Side-chain changes in an antibody Fv against a DUF493 domain-containing protein

The starting design is an antibody Fv that sits mainly against a helix of a DUF493 domain-containing protein from Deferribacterales. Structures and outcomes are computed rather than measured, with each binding change reflecting how a structure prediction model rates the variant's interface.

Target: MEYPARFTYKMMGDDTESFRDSVNAVFVMKEVLETQERKSSSGKYVSISVTVDVEDYRELRSIYEMISQIEGLKYHL

Starting design: VH: EVKLEESGGGLVQPGGSMKLSCAASGFTVGNSFMDWVRQSPEKGLEWVAEIEPKAFGSAIHYAESVKGRFTVSRDDSKSSVYLQMNSLRAEDTGIYYCSGGSYSYWGQGTLVTVSA VL: QVVLTQSPGIMSASPGEKVTITCSASSSVDLLYWFQQKPGTSPKLWIYSASNLASGVPARFRGSGSGTSYSLTISRMEAEDAATYYCQQVLTPPYTFGGGTKLEIK

This is the structural model for those sequences.
Amino acid sequence: MEYPARFTYKMMGDDTESFRDSVNAVFVMKEVLETQERKSSSGKYVSISVTVDVEDYRELRSIYEMISQIEGLKYHL
Amino acid sequence: EVKLEESGGGLVQPGGSMKLSCAASGFTVGNSFMDWVRQSPEKGLEWVAEIEPKAFGSAIHYAESVKGRFTVSRDDSKSSVYLQMNSLRAEDTGIYYCSGGSYSYWGQGTLVTVSA
Amino acid sequence: QVVLTQSPGIMSASPGEKVTITCSASSSVDLLYWFQQKPGTSPKLWIYSASNLASGVPARFRGSGSGTSYSLTISRMEAEDAATYYCQQVLTPPYTFGGGTKLEIK
């Protein structure tokens, strides 16, 4: 993959402030280019998409790993 | 809840072939790093292969010790990853783990024994 | 490929003792992971990216290091910490593991 790369991370989890706070914390040091939220039809879950430029493979994978450790994460879409 | 389950292990003669399966639930395998890791008393944990998420281009990497003999494949419709092992050697004996989410999730392992 | 050398291979510690396990790399790595494994179970991700505790890992654990020198430290040994610990680099394929450190409780 050629760097820097524009990448969209997609996360689904509980529709809670705690989950949103955890997602925001992953990207606190990044310029977020785009954010999109979509709630499930039941209202239980939210899908959050965050688009950032990643500088190299180390950063790309580090962000992926931080997302994977979020409490309340149901799917890493 | 994320679950991974390996299957397909057993006894095989040197030079033989075997195909391992890893069934996943609770996530989409095509959106995840998926790895095969094996373990033996002599070598401990040994990374075997990785397939990248679709968004990263689905590139596949192999340990040098298995290149040309082992093949990873992924079937998103079945939520599964496979390890085709050919030309098996005694040193391939071990417990084979499927791991996902960049090592965040692990299956129970399946034992492969290569012995005459 | 990157070679990871863990030290010591085996050690024992009494409850409450500070424990330090090291992982030395043959070349510089930045994506260094630690795994805990108990007999009869699968490895568990314990520390990722050198210093971040995985979910559910007790705060007495700490990862540190950079470049070619990394360590896992337990501030006060507990009986449940007896396990084998492995380091792994994930920056450049092949994603090699260290040889493991078996930590026993006295």
């Amino acid at each position: 993959m050629e760097y820097p790369a524009r990448f969209t991370y997609k996360m689904m989890g509980d529709d809670t402030e705690s989950f949103r706070d955890s997602v925001n914390a992953v990207f606190v040091m990044k310029e977020v280019l785009e954010t999109q939220e979509r709630k499930s039809s039941s209202g239980k879950y939210v899908s959050i998409s965050v688009t950032v430029d990643v500088e190299d493979y180390r950063e790309l994978r580090s962000i992926y790993e931080m997302i994977s450790q979020i409490e309340g994460l149901k799917y890493h879409l | 809840e994320v679950k991974l389950e390996e299957s397909g292990g057993g006894l095989v003669q040197p030079g033989g072939s075997m195909k391992l399966s890893c069934a996943a639930s609770g996530f989409t395998v095509g959106n995840s790093f998926m790895d095969w890791v094996r373990q033996s008393p002599e070598k401990g944990l040994e990374w075997v292969a990785e397939i990248e998420p679709k968004a990263f281009g689905s590139a596949i990497h192999y340990a040098e010790s298995v290149k040309g003999r082992f093949t990873v494949s992924r079937d998103d419709s079945k939520s599964s990853v496979y390890l085709q092992m050919n030309s098996l050697r005694a040193e391939d004996t071990g417990i084979y783990y499927c791991s996902g989410g960049s090592y965040s999730y692990w299956g129970q392992g399946t034992l492969v024994t290569v012995s005459a | 490929q990157v070679v990871l050398t863990q030290s010591p291979g085996i050690m024992s510690a009494s409850p409450g003792e500070k424990v330090t396990i090291t992982c030395s790399a043959s070349s510089s790595v930045d994506l260094l992971y630690w795994f805990q494994q108990k007999p009869g179970t699968s490895p568990k991700l314990w520390i990722y990216s050198a210093s971040n505790l995985a979910s559910g890992v007790p705060a007495r654990f700490r990862g540190s290091g950079s470049g070619t020198s990394y360590s896992l430290t337990i501030s006060r040994m507990e009986a449940e910490d007896a396990a084998t610990y492995y380091c792994q680099q994930v920056l450049t394929p092949p994603y090699t593991f260290g040889g493991g450190t078996k930590l026993e409780i006295k």

Numbering is sequential along each chain, and residues without a VH or VL label belong to the target. VH Phe33 packs against Arg61 and Tyr64, and VH Glu50 forms a salt bridge with Arg61. VH Ala55 and VH Phe56 cover Phe7 on a neighbouring strand, while VL Tyr48 lies across Glu65, Met66 and Gln69. Each variant is compared with its parent, the best design so far.

Variant 1. VH A55S is predicted to be deleterious. The alanine in CDR-H2 packs on Phe7, and a hydroxyl may suit that nonpolar ring less well. The variant has no reliable pose in which to check this.

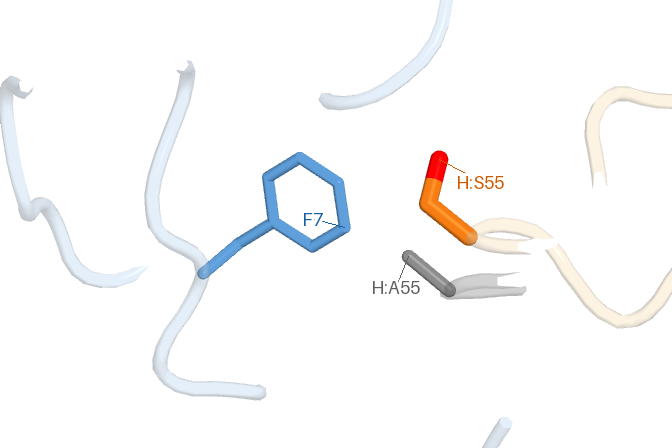
VH A55S beside target Phe7, with the old side chain gray, the new one orange and target residues blue. Throughout, dashed lines are the polar contacts of just the one model drawn; only those that persist from model to model count as bonds in the text.

Variant 2. VH F33I with VL Y48L is predicted to be strongly deleterious. Both changes replace a ring that spans several helix residues with a smaller aliphatic group, plausibly reducing packing. The new contacts cannot be placed with confidence, and neither change can be singled out.

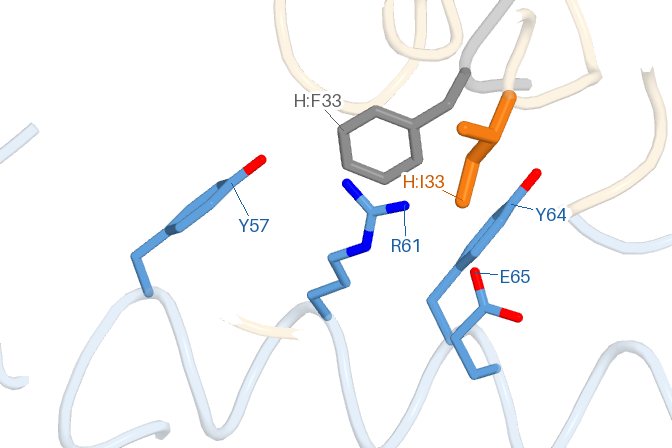
VH F33I with target Tyr57, Arg61, Tyr64 and Glu65.

Variant 3. VH G101T is predicted to be beneficial and gives a new parent. The CDR-H3 glycine only grazes Tyr64, Glu65 and Ser68, whereas threonine packs on Tyr64, probably filling vacant space. Hydrogen bonds also appear from VH Asn31 to Tyr64 and from VH Ser104 to Glu65.

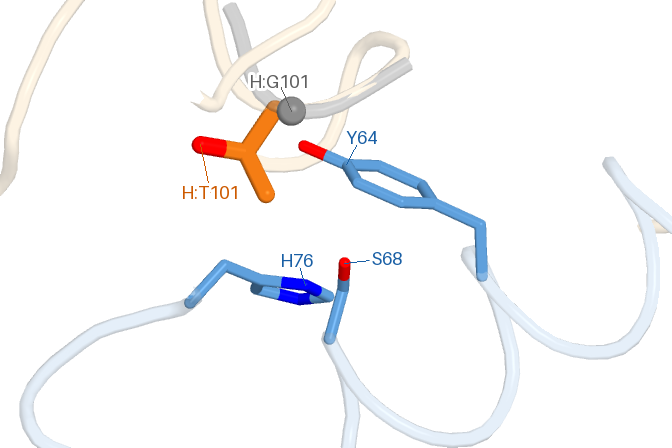
VH G101T with target Tyr64, Ser68 and His76.

Variant 4. For VH S32I, the predicted effect is deleterious. Both side chains merely brush Tyr64, so the extra bulk in CDR-H1 adds no packing. The three contacts gained in variant 3 disappear, apparently outweighing new polar contacts from VL to Arg58 and Arg61.

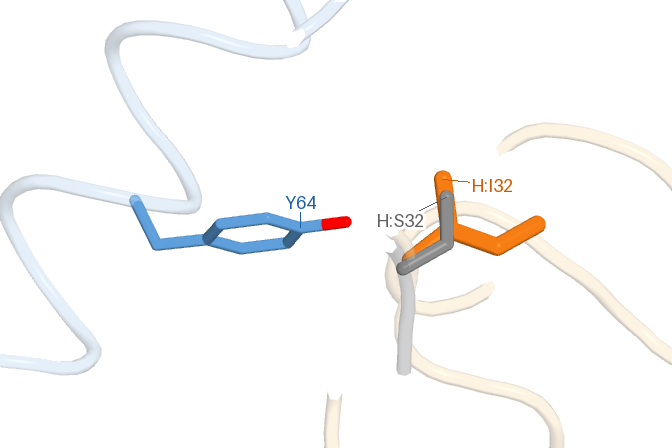
VH S32I beside target Tyr64.

Variant 5. Together, VH F27I, VH S32F and VL Y48R are predicted to be deleterious. VH position 27 stays out of steady contact, and VH Phe32 only skims the target. VL Arg48 retains Gln69 but gives up the tyrosine's packing on Glu65 and Met66. The pose shifts, and VH Asn31 loses its hydrogen bonds to Tyr64 and His76.

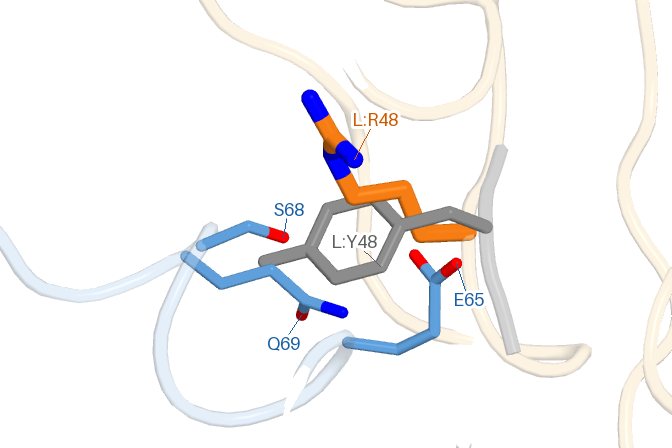
VL Y48R with target Glu65, Ser68 and Gln69, the old binder overlaid on the new pose.

Variant 6. VH F56V is predicted to be beneficial and is carried forward. Valine packs on Phe7, Leu60 and Tyr64 just as phenylalanine does, so this hydrophobic patch may simply fit a compact group better. VH Pro53 now reaches Tyr64, and VH Thr101 moves its packing from Tyr64 to Ser68. Two hydrogen bonds are lost, and one forms between VL Tyr95 and Arg61.

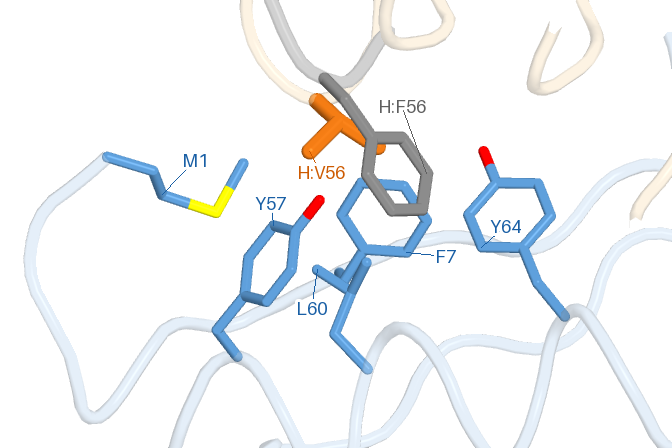
VH F56V with target Met1, Phe7, Tyr57, Leu60 and Tyr64.

Variant 7. A strongly deleterious effect is predicted for VH F27V, VL D30Q and VL Y95W together. VH position 27 loses a faint contact with Tyr75. Neutral VL Gln30 offers Arg58 a hydrogen bond in place of a salt bridge, and VL Trp95 trades the hydrogen bond to Arg61 for packing on Tyr57. Weaker pairing with the arginines is a possible cause.

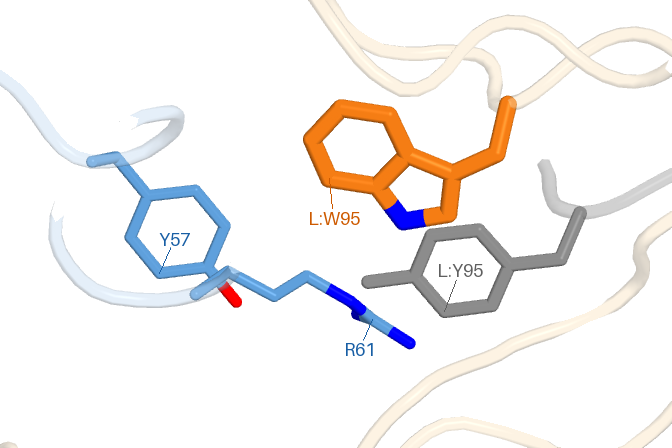
VL Y95W with target Tyr57 and Arg61.

Variant 8. The combination of VH F33L, VH P53G and VL Y33K is predicted to be strongly deleterious. VH Leu33 keeps Tyr64 but loses Arg61, and VH Gly53 replaces packing on Tyr64 with a backbone hydrogen bond. VL Lys33 forms a salt bridge with Glu65, where tyrosine both packs and hydrogen-bonds. The charge pair seemingly cannot offset the loss of three rings.

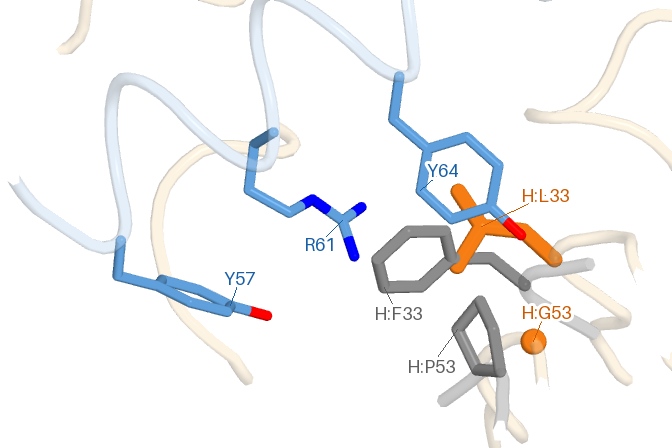
VH F33L and VH P53G with target Tyr57, Arg61 and Tyr64.

Variant 9. VL L91Y with VL Y95W is predicted to be neutral, so the parent stays. In CDR-L3, VL Tyr91 adds a hydrogen bond to the existing packing on Arg58, while VL Trp95 again exchanges Arg61 for Tyr57. Packing is gained on Arg61 and Ser62 but lost on Ser68 and His76, and these effects may cancel.

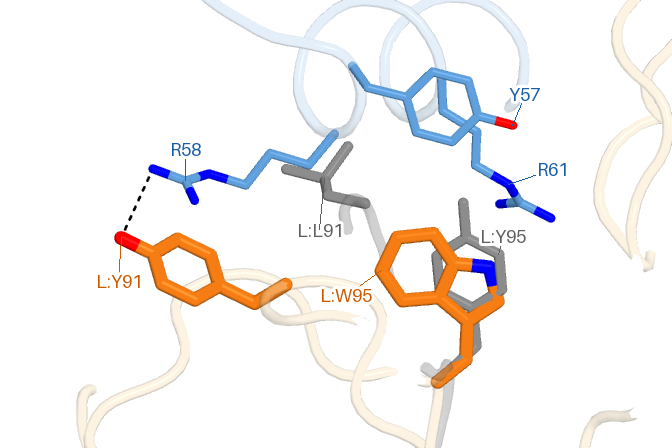
VL L91Y and VL Y95W with target Tyr57, Arg58 and Arg61, the old binder overlaid on the new pose.

Variant 10. Pairing VH S102V with VL V90T is predicted to be beneficial, and both changes are kept. The serine packs on Glu65 alone, but VH Val102 also reaches Arg61, probably using the nonpolar stems of these charged residues. VL Thr90 comes just within reach of Arg61, whose hydrogen bond passes from VL Tyr95 to VH Tyr103. The two contributions are not separated.

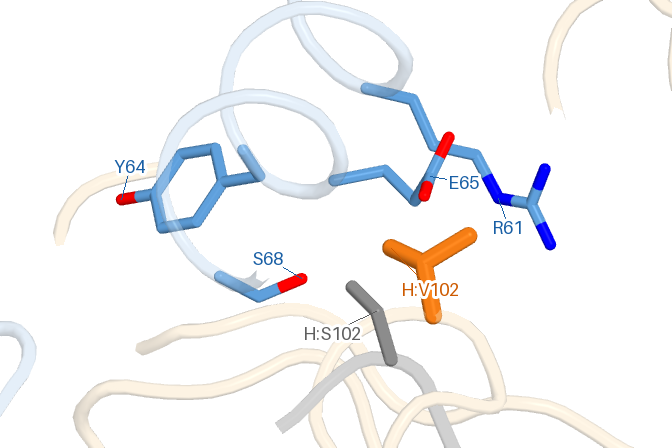
VH S102V with target Arg61, Tyr64, Glu65 and Ser68.

Variant 11. VH Y103A, VL L91D and VL Y95W are jointly predicted to be beneficial and enter the parent. VH Ala103 gives up the hydrogen bond to Arg61 and bonds to Glu65 through its backbone. VL Asp91 turns packing on Arg58 into a salt bridge. VL Trp95 covers Tyr57, Arg58 and Arg61, where tyrosine covers only Arg61, and VH His61 engages Tyr57. Given variants 7 and 9, the tryptophan's value may depend on its neighbours.

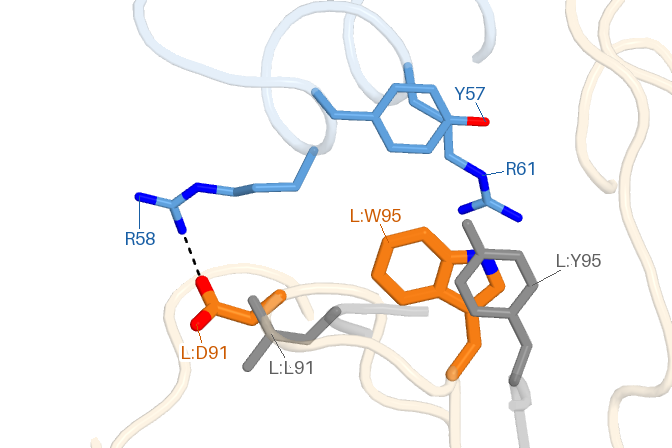
VL Y95W and VL L91D with target Tyr57, Arg58 and Arg61.

Variant 12. The prediction for VH D35S, VH E52D and VL Y33H is deleterious. VH Ser35 cannot maintain the aspartate's salt bridge to Arg61, and VL His33 loses the tyrosine's packing on Glu65. VH Asp52 adds a hydrogen bond to its packing on Tyr57, which apparently does not compensate.

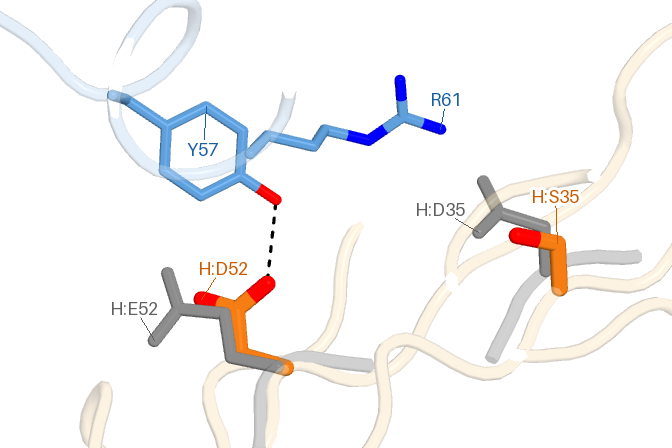
VH E52D and VH D35S with target Tyr57 and Arg61.

Variant 13. VH D35Y alone is predicted to be deleterious. The salt bridge to Arg61 becomes a hydrogen bond, and packing by VH Glu50 on Arg61 and VH Thr101 on Tyr64 is lost. Together with variant 12, this suggests that the small, negatively charged side chain matters here.

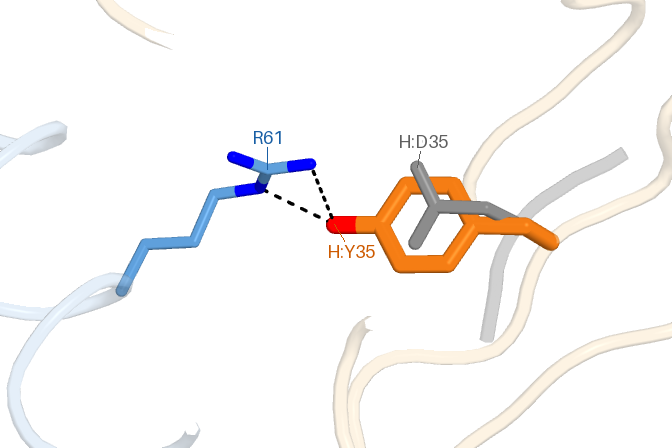
VH D35Y beside target Arg61.

Variant 14. VH F33P is predicted to be strongly deleterious. In this parent the phenylalanine spans Tyr57, Leu60, Arg61 and Tyr64, while proline reaches only Tyr64, and VH His61 loses Tyr57. Proline may also distort the loop, but loss of the broad aromatic face would fit variants 2 and 8 as well.

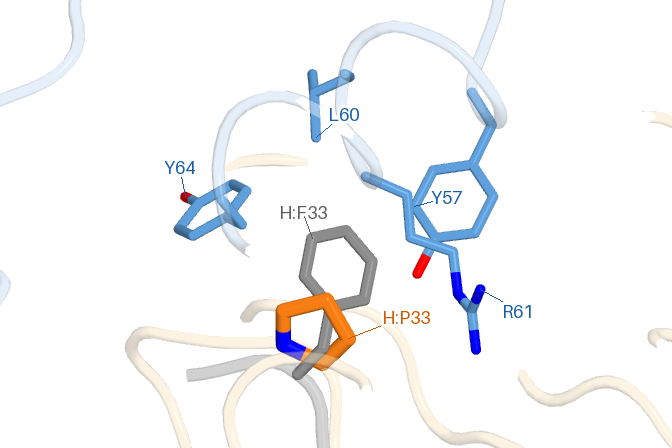
VH F33P with target Tyr57, Leu60, Arg61 and Tyr64.

Variant 15. Combining VH E52Y, VH P53L and VL T90N is predicted to be strongly deleterious. The two larger CDR-H2 residues keep their packing on Tyr57 and Tyr64, respectively, and VL Asn90 gains a hydrogen bond to Arg61. These contacts do not explain the result. Crowding is possible, since VH Val56 leaves Tyr64 and hydrogen bonds to Tyr57 and His76 disappear.

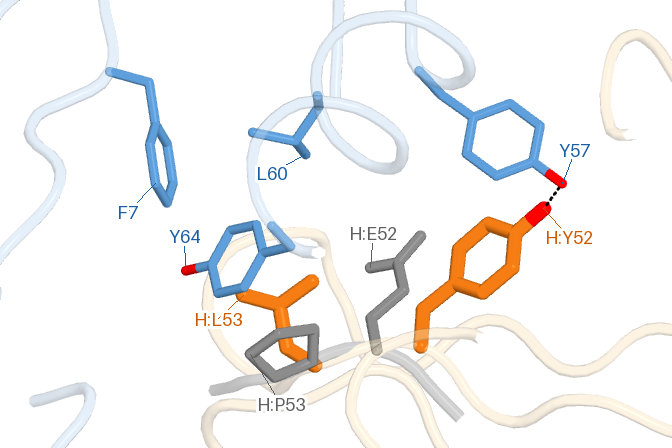
VH P53L and VH E52Y with target Phe7, Tyr57, Leu60 and Tyr64.

The best design is variant 11, carrying VH F56V, G101T, S102V and Y103A with VL V90T, L91D and Y95W. Its interface is modelled with confidence and is predicted to be far better than the starting one.

Final design: VH: EVKLEESGGGLVQPGGSMKLSCAASGFTVGNSFMDWVRQSPEKGLEWVAEIEPKAVGSAIHYAESVKGRFTVSRDDSKSSVYLQMNSLRAEDTGIYYCSGTVASYWGQGTLVTVSA VL: QVVLTQSPGIMSASPGEKVTITCSASSSVDLLYWFQQKPGTSPKLWIYSASNLASGVPARFRGSGSGTSYSLTISRMEAEDAATYYCQQTDTPPWTFGGGTKLEIK

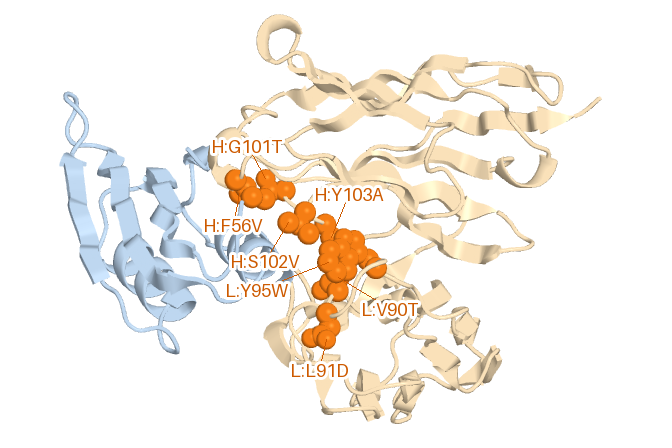
The final complex, with the target pale blue, the binder pale orange and side chains that differ from the start as orange spheres.

The predictions favor a binder that covers the helix face formed by Tyr57, Leu60, Arg61 and Tyr64 with an aromatic ring at VH position 33. Compact side chains suit the surroundings: VH Ala55 and VH Val56 at Phe7, and VH Thr101 and VH Val102 along the helix. The favored designs meet both arginines with acids, VH Asp35 and VH Glu50 for Arg61 and VL Asp30 and VL Asp91 for Arg58, with VL Trp95 packed alongside. They also retain VL Tyr33 on Glu65 and VL Tyr48 on Met66 and Gln69, though neither is tested alone. The predictions disfavor losing the ring at VH position 33, removing the charge at VH position 35, adding bulk at VH position 32 and placing a hydroxyl at VH position 55.